User: Which surface does this antibody Fv cover on its target, the UPF0223 protein UAU_03988 from Bacilli?

Target: MDNYSYPIDPEWSREEMITVINFLNLVEQANESGVETQVFLEGYQKFKQVIRSIGEEKRIGREFEAASGYSLYRTVQAAKKEAKKRLKMN

Starting Fv: VH: EVQLVQSGAEVKKPGASVKVSCKASGYTFTIRVIHWVRQAPGQGLEWIGYINSSIGLTTYARKFQGRVTMTADTSTSTVYMELSSLRSEDTAVYYCARIKFSLGFAFLYWGQGTLVTVSS VL: DVQVTQSPSSLSASVGDRVTITCRSSQSSYDSRRLYFVSWYLHKPGKAPQLLIYEASKLYSGVPDRFSGSGSGTDFTLTISSLQPEDFATYYCQQSTFTQYTFGQGTKVEIK

The predicted pose of the binder on its target:
């Protein structure tokens, strides 16, 4: 039983909610101090297991970008193209 | 490390406008979302709004709609908050601030504050 | 729109006292379509507010462990287990969503 309000649909299990929040934290980290590319991509794969539709992913991405200034989409695309061990957005 | 440095104190007459700047400085950073919060003498903290310079979005608290305008100059890493039609009750310390998602959208980084005094 | 009410508005206390401040939301944090985060700040005149507690109960790095946060539903509490001289300040709770950021009215903690 948690007292936190999350920006994500409350119908998810606790584990699913944690997975989504953990990935959004990785998006923030990639856009600030940087994050290991493999850690980011593994987080994204777990996120995709919870967020199965492209439409839902886009909705979450829009809401997150409006509030944080960080693009989920551009960060994921950069990670897929990144040859280096470290991902850091400009 | 994120640092937010604001412009200096201002004294204005009723009916004038004031434009406060907030420059993000530090080693490596990009201005994205900057919030503005004020505190009038004897009053609590009051959220004014934010500007998201990444997508060109502004959001203002209902109380300030029509009187506040926020802009950004990404080339200088500076955000501006302009408040028009000033009244004596707008006398306050104005803060710029930045949230962290990983802290539940808490305000972690704050500017030093800018005193705006509105007096006849 | 969410309204956030703190109580008390002020209190007088001595060093060593246990202090409890409450924060109430007009809407439950478990609303199925709205999720909220709760944070607590300390504010002294001439200084920027300082983050104490985030996500209702998590202690921010470097904040002394005499501070704690708790709560559920619409009611949240900040507790100072043994008040120190540097803790005389005004305290604010704050609730946030993606689009709304609401401070409580503040609680001024004064020396008795």
């Amino acid at each position: 039983m948690d007292n936190y309000s999350y920006p994500i649909d409350p119908e998810w299990s606790r584990e699913e909610m944690i997975t989504v929040i953990n990935f959004l934290n990785l998006v923030e980290q990639a856009n600030e101090s940087g994050v290991e590319t493999q850690v980011f991509l593994e987080g994204y794969q777990k996120f995709k297991q919870v967020i199965r539709s492209i439409g839902e992913e886009k909705r979450i991405g829009r809401e997150f970008e409006a509030a944080s200034g960080y693009s989920l989409y551009r960060t994921v695309q950069a990670a897929k193209k990144e040859a280096k061990k470290r991902l850091k957005m400009n | 490390e994120v640092q937010l440095v604001q412009s200096g104190a201002e004294v204005k007459k009723p009916g004038a406008s004031v434009k406060v700047s907030c420059k993000a400085s530090g080693y490596t950073f990009t201005i994205r979302v900057i919030h503005w919060v004020r505190q009038a003498p004897g009053q609590g903290l009051e959220w004014i709004g934010y500007i998201n310079s990444s997508i060109g979005l502004t959001t203002y608290a209902r109380k300030f709609q029509g009187r506040v305008t926020m802009t950004a100059d990404t080339s200088t890493s500076t955000v501006y908050m302009e408040l028009s039609s000033l009244r004596s009750e707008d006398t306050a310390v104005y803060y710029c601030a930045r949230i962290k998602f990983s802290l539940g959208f808490a305000f972690l980084y704050w500017g030093q504050g800018t005193l705006v005094t509105v007096s006849s | 729109d969410v309204q956030v009410t703190q109580s008390p508005s002020s209190l007088s206390a001595s060093v060593g006292d246990r202090v409890t401040i409450t924060c109430r939301s007009s809407q439950s944090s478990y609303d199925s379509r709205r999720l909220y985060f709760v944070s607590w700040y300390l504010h002294k005149p001439g200084k920027a507010p300082q983050l104490l507690i985030y996500e209702a109960s998590k202690l921010y790095s470097g904040v002394p462990d005499r501070f704690s946060g708790s709560g559920s539903g619409t009611d949240f509490t900040l507790t100072i287990s043994s008040l120190q001289p540097e803790d005389f300040a005004t305290y604010y709770c704050q609730q946030s969503t993606f689009t709304q950021y609401t401070f409580g009215q503040g609680t001024k903690v004064e020396i008795k």

Model: It covers a helical face bearing both nonpolar and acidic side chains, together with neighboring loops, including one near the N-terminus. All structures and binding effects described here are computed, not measured. HC and LC mark the antibody's heavy and light chains, each numbered sequentially rather than by an antibody scheme. Each mutant is compared with the template, meaning the best design so far.

User: What does LC p.Thr97Asn do?

Model: Predicted binding is improved, and this mutant becomes the template. In CDR-L3, threonine has no lasting target contact, while asparagine just grazes target Asn3. The antibody also shifts, bringing HC Arg32 near the likewise positive target Arg74. The benefit may come from the overall repositioning, since so faint a contact explains little.

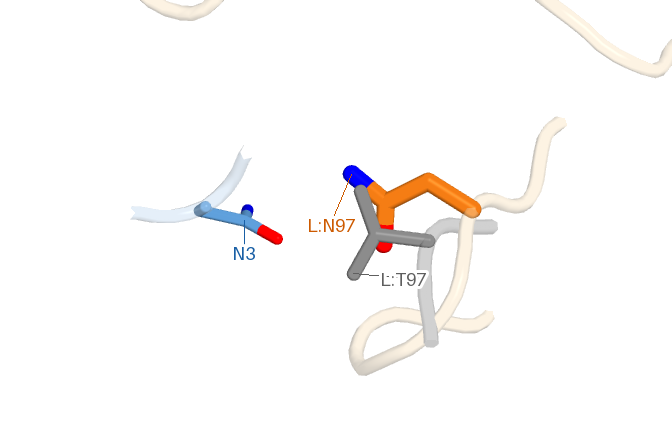
LC p.Thr97Asn beside target Asn3, with the old side chain gray, the new one orange and the target residue blue. Dashes in these pictures mark polar contacts in a single prediction; the description keeps to bonds found in a majority of the models.

User: How about HC p.Ile31Val?

Model: Predicted binding is essentially unchanged, so the template keeps isoleucine. Neither residue at this CDR-H1 position steadily engages the target, which probably makes a side chain one carbon smaller easy to accommodate.

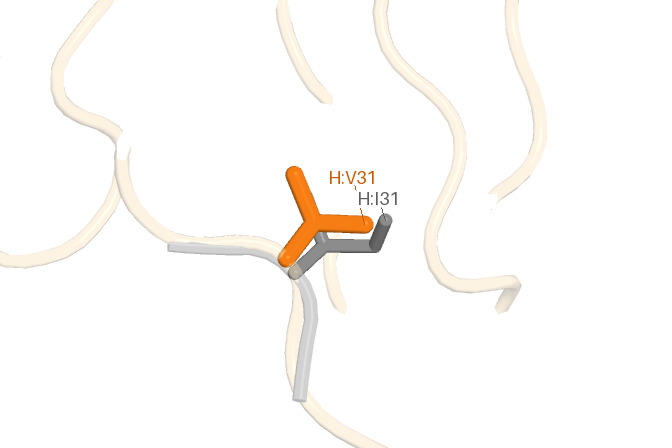
HC p.Ile31Val, with no target residue near enough to draw.

User: And HC p.Ser102Asp?

Model: This swap is computed to be strongly unfavorable. The CDR-H3 serine hydrogen-bonds to target Glu28 through both its backbone and its hydroxyl. The mutant cannot be placed reliably, so its contacts are unknown, but repulsion between aspartate and that glutamate is a plausible cause.

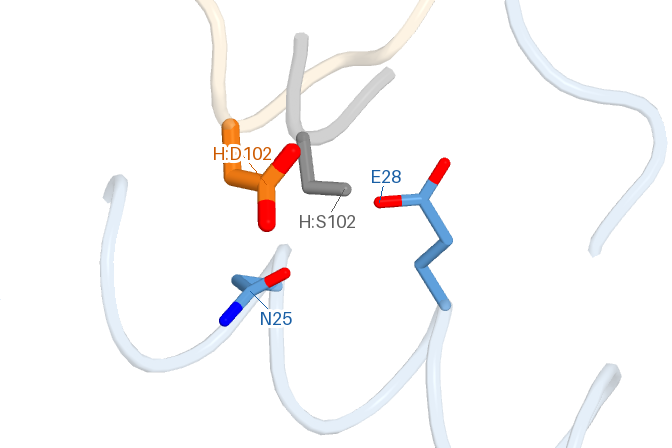
HC p.Ser102Asp with target Asn25 and Glu28.

User: What happens with HC p.Phe101Met?

Model: Predicted binding is greatly reduced. The CDR-H3 phenylalanine nestles against target Tyr6, Leu24, Asn25 and Phe64, while its backbone hydrogen-bonds to target Glu28. Methionine keeps that bond and touches target Tyr6, Glu28 and Phe64, but loses Leu24 and Asn25. A flexible nonpolar chain apparently cannot fill this site as a broad, rigid ring does.

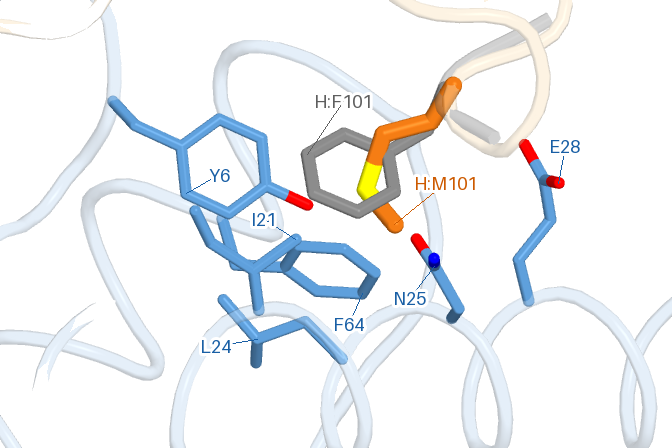
HC p.Phe101Met among target Tyr6, Ile21, Leu24, Asn25, Glu28 and Phe64.

User: What about HC p.Phe101His?

Model: It is computed to be highly unfavorable, and no dependable binding pose emerges. Histidine is aromatic, but smaller and more polar than phenylalanine, so it probably makes a poor partner for target Leu24 and Phe64. A ring alone seems insufficient.

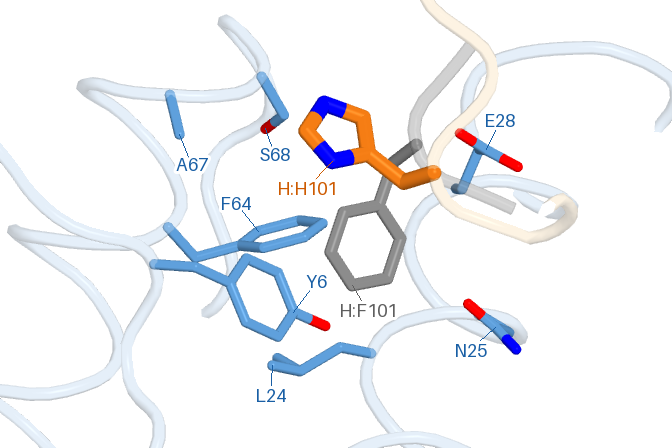
HC p.Phe101His with target residues including Tyr6, Leu24, Asn25 and Phe64.

User: And HC p.Phe101Asn?

Model: Predicted binding is sharply reduced, with no trustworthy pose from which to read new contacts. Short, polar asparagine offers little to replace phenylalanine's packing. Together, the three replacements suggest that this site needs size, flatness and nonpolar character at once, and the template keeps HC Phe101.

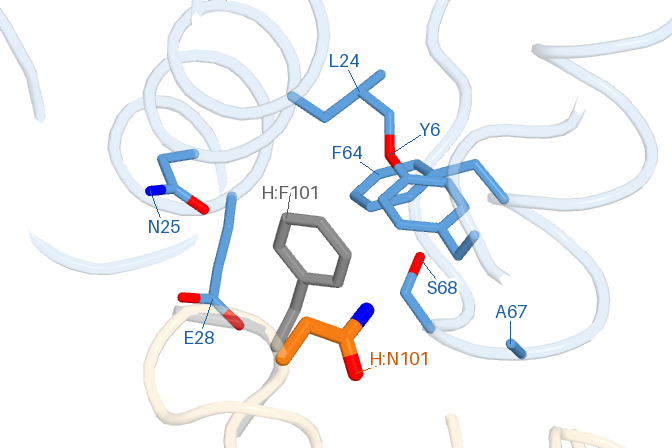
HC p.Phe101Asn laid onto the template's pose, near target Tyr6, Leu24, Asn25 and Phe64.

User: How does LC p.Phe98Leu fare?

Model: The swap is computed to be unfavorable. In the template, this CDR-L3 ring rests against target Tyr6, Phe64 and Ala67. Leucine retains only the tyrosine contact, and the antibody shifts. Although still nonpolar, it seems to lack the reach to bridge the target's N-terminal loop and helical face.

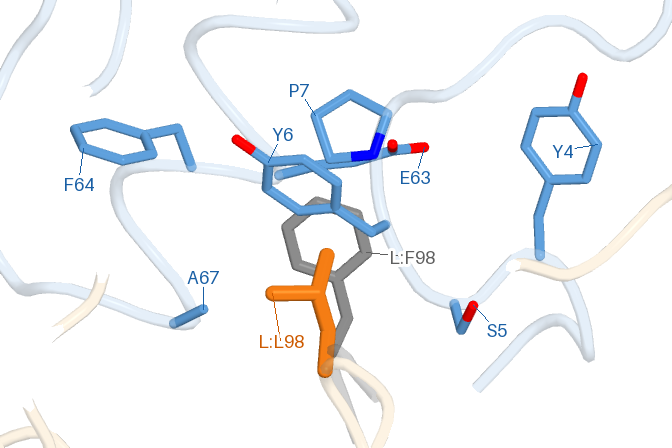
LC p.Phe98Leu with target residues including Tyr6, Phe64 and Ala67.

User: What is the effect of HC p.Ser102Asn?

Model: Predicted binding is reduced. The backbone hydrogen bond to target Glu28 survives, but the side-chain bond disappears, and a new contact between HC Ser54 and target Gly69 does not make up for it. Serine's small hydroxyl appears well placed for the glutamate. Neutral asparagine may cost less than aspartate because it adds no repulsion.

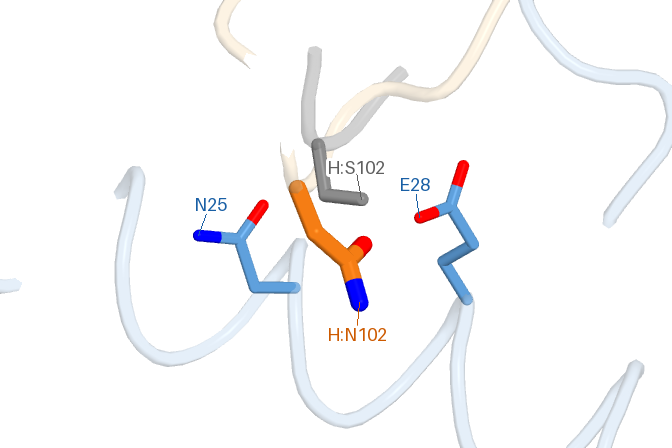
HC p.Ser102Asn beside target Asn25 and Glu28.

User: What follows from HC p.Leu57Trp?

Model: Predicted binding is greatly reduced. Leucine in CDR-H2 sits against target Ala66, whereas tryptophan meets target Tyr4 in a shifted pose, with LC Phe37 now touching target Ile8. The bulky indole may not fit leucine's place, pushing the antibody into a less suitable arrangement despite the new contacts.

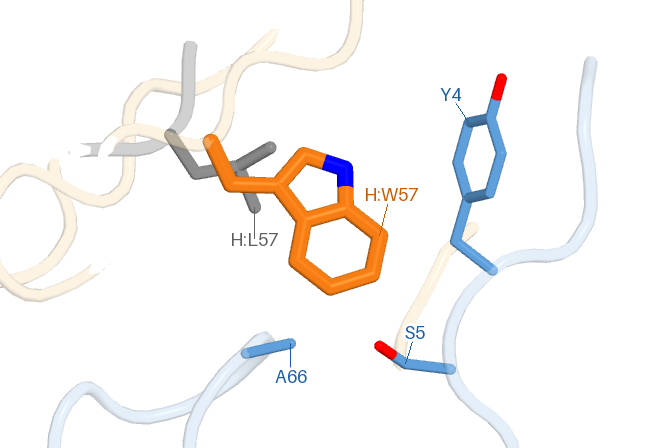
HC p.Leu57Trp with target Tyr4, Ser5 and Ala66.

User: And LC p.Ser29Leu?

Model: This swap is computed to be favorable and joins LC p.Thr97Asn in the template. Neither serine nor leucine at this CDR-L1 position holds a target contact. Elsewhere, HC Ser54 gains packing with target Gly69, HC Phe105 meets target Ser5, and the LC Asp1 backbone hydrogen-bonds to target Asp2, while LC Phe98 leaves target Ala67. The effect looks indirect, perhaps acting through the shape of the loop.

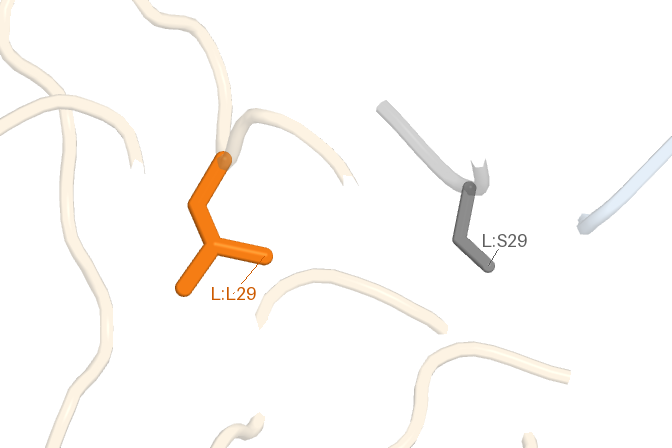
LC p.Ser29Leu, with the old binder laid onto the new pose and no target residue close enough to show.

User: What does LC p.Arg33Gly do?

Model: Predicted binding is improved, and the template takes on this swap too. The CDR-L1 arginine hydrogen-bonds to the backbone of target Pro10 and Trp12, lies against target Trp12 and Met17, and bonds through its own backbone to target Arg14. Glycine merely brushes target Arg14 and Met17.

Its neighbors gain hydrogen bonds, however: LC Asp31 to target Tyr6, and LC Ser32 to the backbone of target Trp12. HC Phe101 also trades target Tyr6 for Ile21, and HC Ser102 loses packing with target Asn25. Glycine may let the loop settle more comfortably, and removing a positive charge near target Arg14 could help as well.

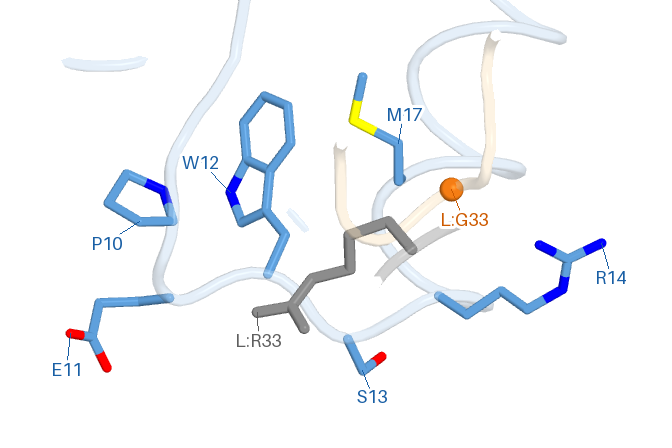
LC p.Arg33Gly with target residues including Pro10, Trp12, Arg14 and Met17.

User: How about HC p.Lys100Glu?

Model: It is computed to be very unfavorable. The CDR-H3 lysine forms salt bridges with target Glu28 and Glu32. The mutant's placement is too uncertain to give contacts, but reversing the charge presumably turns attraction to this acidic patch into repulsion, much as aspartate may do at HC position 102.

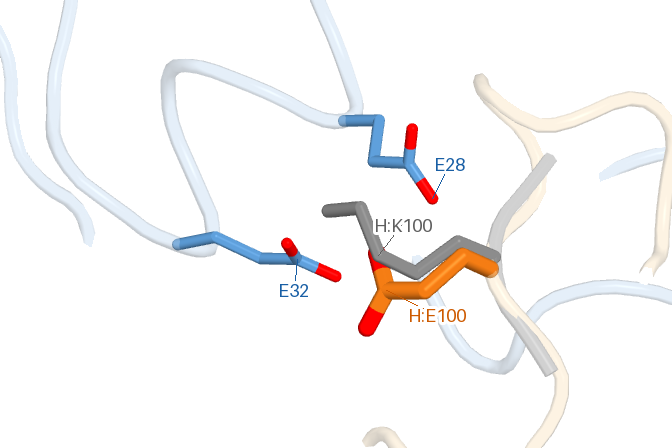
HC p.Lys100Glu with target Glu28 and Glu32.

User: What happens with HC p.Val33Asn?

Model: Predicted binding is strongly reduced. Valine in CDR-H1 leans on target Ser68, and asparagine keeps that contact while adding a hydrogen bond to the backbone of target Ala67. Farther away, LC Asn97 loses packing with target Tyr6, and LC Thr99 exchanges its bond to the backbone of target Asn3 for simple packing. These changes, or the cost of stripping water from an amide, may outweigh the new bond, though the contacts do not clearly explain so large a loss.

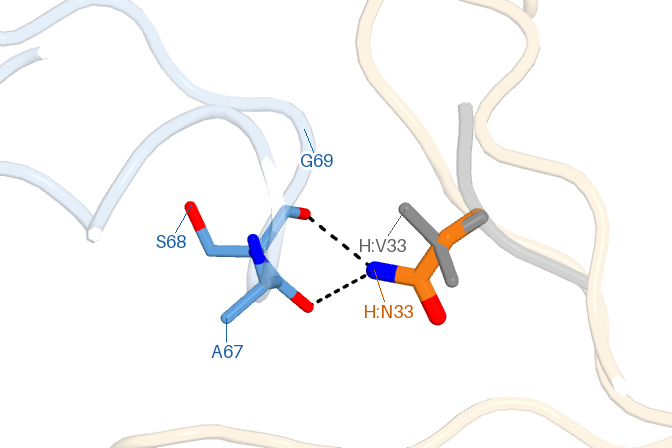
HC p.Val33Asn beside target Ala67, Ser68 and Gly69.

User: And LC p.Phe98Trp?

Model: This swap is computed to be unfavorable. In the current template, phenylalanine lies against target Asp2 and Tyr4. Tryptophan finds no stable contact, and LC Asp31 loses both its hydrogen bond to target Tyr6 and its packing with target Ile8. With leucine also disfavored, albeit in an earlier template, phenylalanine's particular size and shape seem to matter.

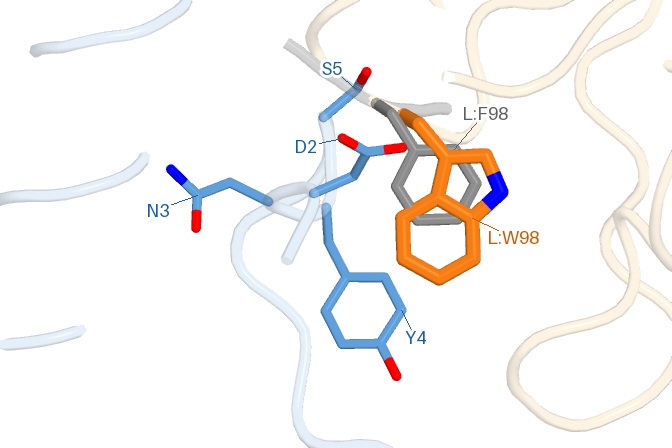
LC p.Phe98Trp with target Asp2, Asn3, Tyr4 and Ser5.

User: How does HC p.Asn52Trp compare?

Model: Predicted binding is severely reduced. This CDR-H2 asparagine hydrogen-bonds to the backbone of target Glu65 and Ala66, while the mutant yields no reliable pose. Tryptophan probably cannot reproduce the compact amide's bonds and may crowd a spot where the two proteins approach closely.

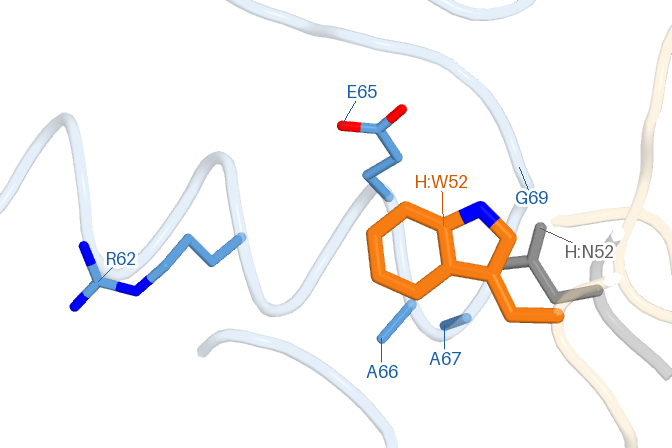
HC p.Asn52Trp with target Arg62, Glu65, Ala66, Ala67 and Gly69.

User: What about LC p.Ser32Gly?

Model: Predicted binding is reduced. The CDR-L1 serine hydrogen-bonds to the backbone of target Trp12, whereas glycine only skims target Pro10 and Trp12. LC Asp31 picks up target Tyr4, but LC Asn97 loses packing with target Tyr6. The missing hydroxyl is a likely cause, so glycine's advantage at the next position does not extend here.

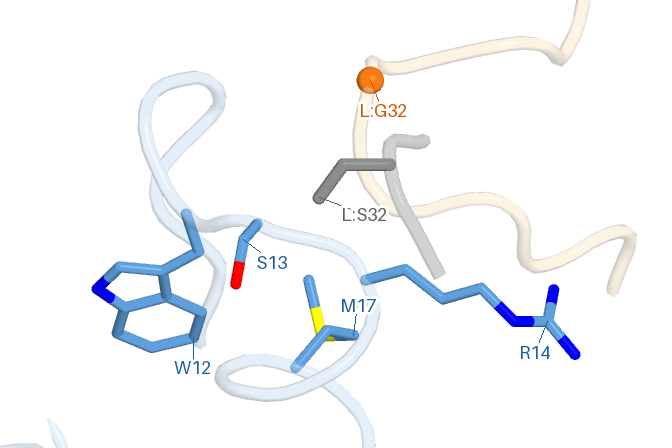
LC p.Ser32Gly near target Trp12, Ser13, Arg14 and Met17.

User: What does HC p.Arg32His do?

Model: Predicted binding is about unchanged, and arginine stays in the template. Both residues pack from CDR-H1 against target Gly69 and Tyr70. Histidine lacks arginine's hydrogen bonds to the backbone of target Gly69 and Asn90, and HC Ser54 loses packing with target Gly69. Those interactions appear to add little net benefit.

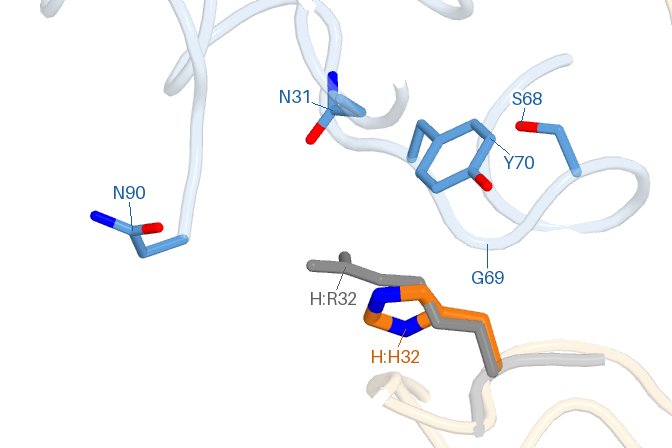
HC p.Arg32His with target Asn31, Ser68, Gly69, Tyr70 and Asn90.

User: Which design comes out best overall?

Model: It is the one carrying LC p.Ser29Leu/p.Arg33Gly/p.Thr97Asn, with the HC unaltered. Its predicted binding is greatly improved over the start, and its interface is modelled with confidence. In this design, LC Asn97 hydrogen-bonds to target Tyr6 and pairs backbone to backbone with target Ser5.

Its sequence: VH: EVQLVQSGAEVKKPGASVKVSCKASGYTFTIRVIHWVRQAPGQGLEWIGYINSSIGLTTYARKFQGRVTMTADTSTSTVYMELSSLRSEDTAVYYCARIKFSLGFAFLYWGQGTLVTVSS VL: DVQVTQSPSSLSASVGDRVTITCRSSQSLYDSGRLYFVSWYLHKPGKAPQLLIYEASKLYSGVPDRFSGSGSGTDFTLTISSLQPEDFATYYCQQSNFTQYTFGQGTKVEIK

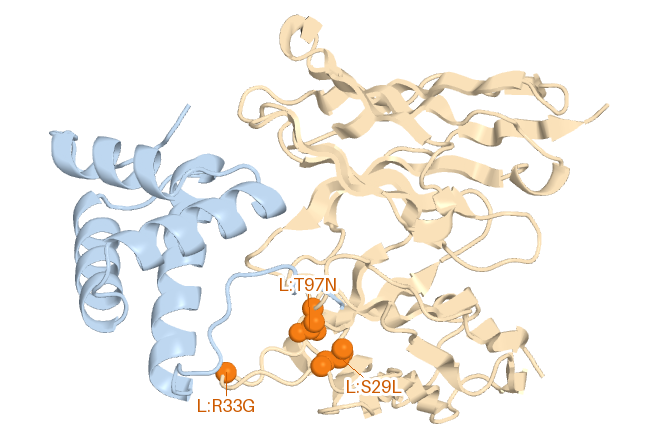
The whole final complex, with the target pale blue, the binder pale orange and side chains that differ from the start as orange spheres.

User: What does this target want from a binder?

Model: The predictions favor a CDR-H3 that matches both chemistries of the helical face. HC Phe101 supplies a nonpolar aromatic ring for target Ile21, Leu24 and Phe64. HC Lys100 brings positive charge to target Glu28 and Glu32, and HC Ser102 adds a small hydroxyl for Glu28. Along target Glu65 to Ser68, they favor the compact amide of HC Asn52 and the modest nonpolar side chains of HC Val33 and HC Leu57.

Toward the target's N-terminal region, they favor LC Asn97 and LC Ser32 for hydrogen bonding, LC Phe98 for packing, and LC Leu29 and LC Gly33, perhaps for loop shape. HC positions 31 and 32 tolerate the swaps tried.

The predictions argue against acidic residues facing the target's glutamates, smaller or polar replacements for HC Phe101, asparagine at HC position 33, and tryptophan in place of HC Asn52, HC Leu57 or LC Phe98.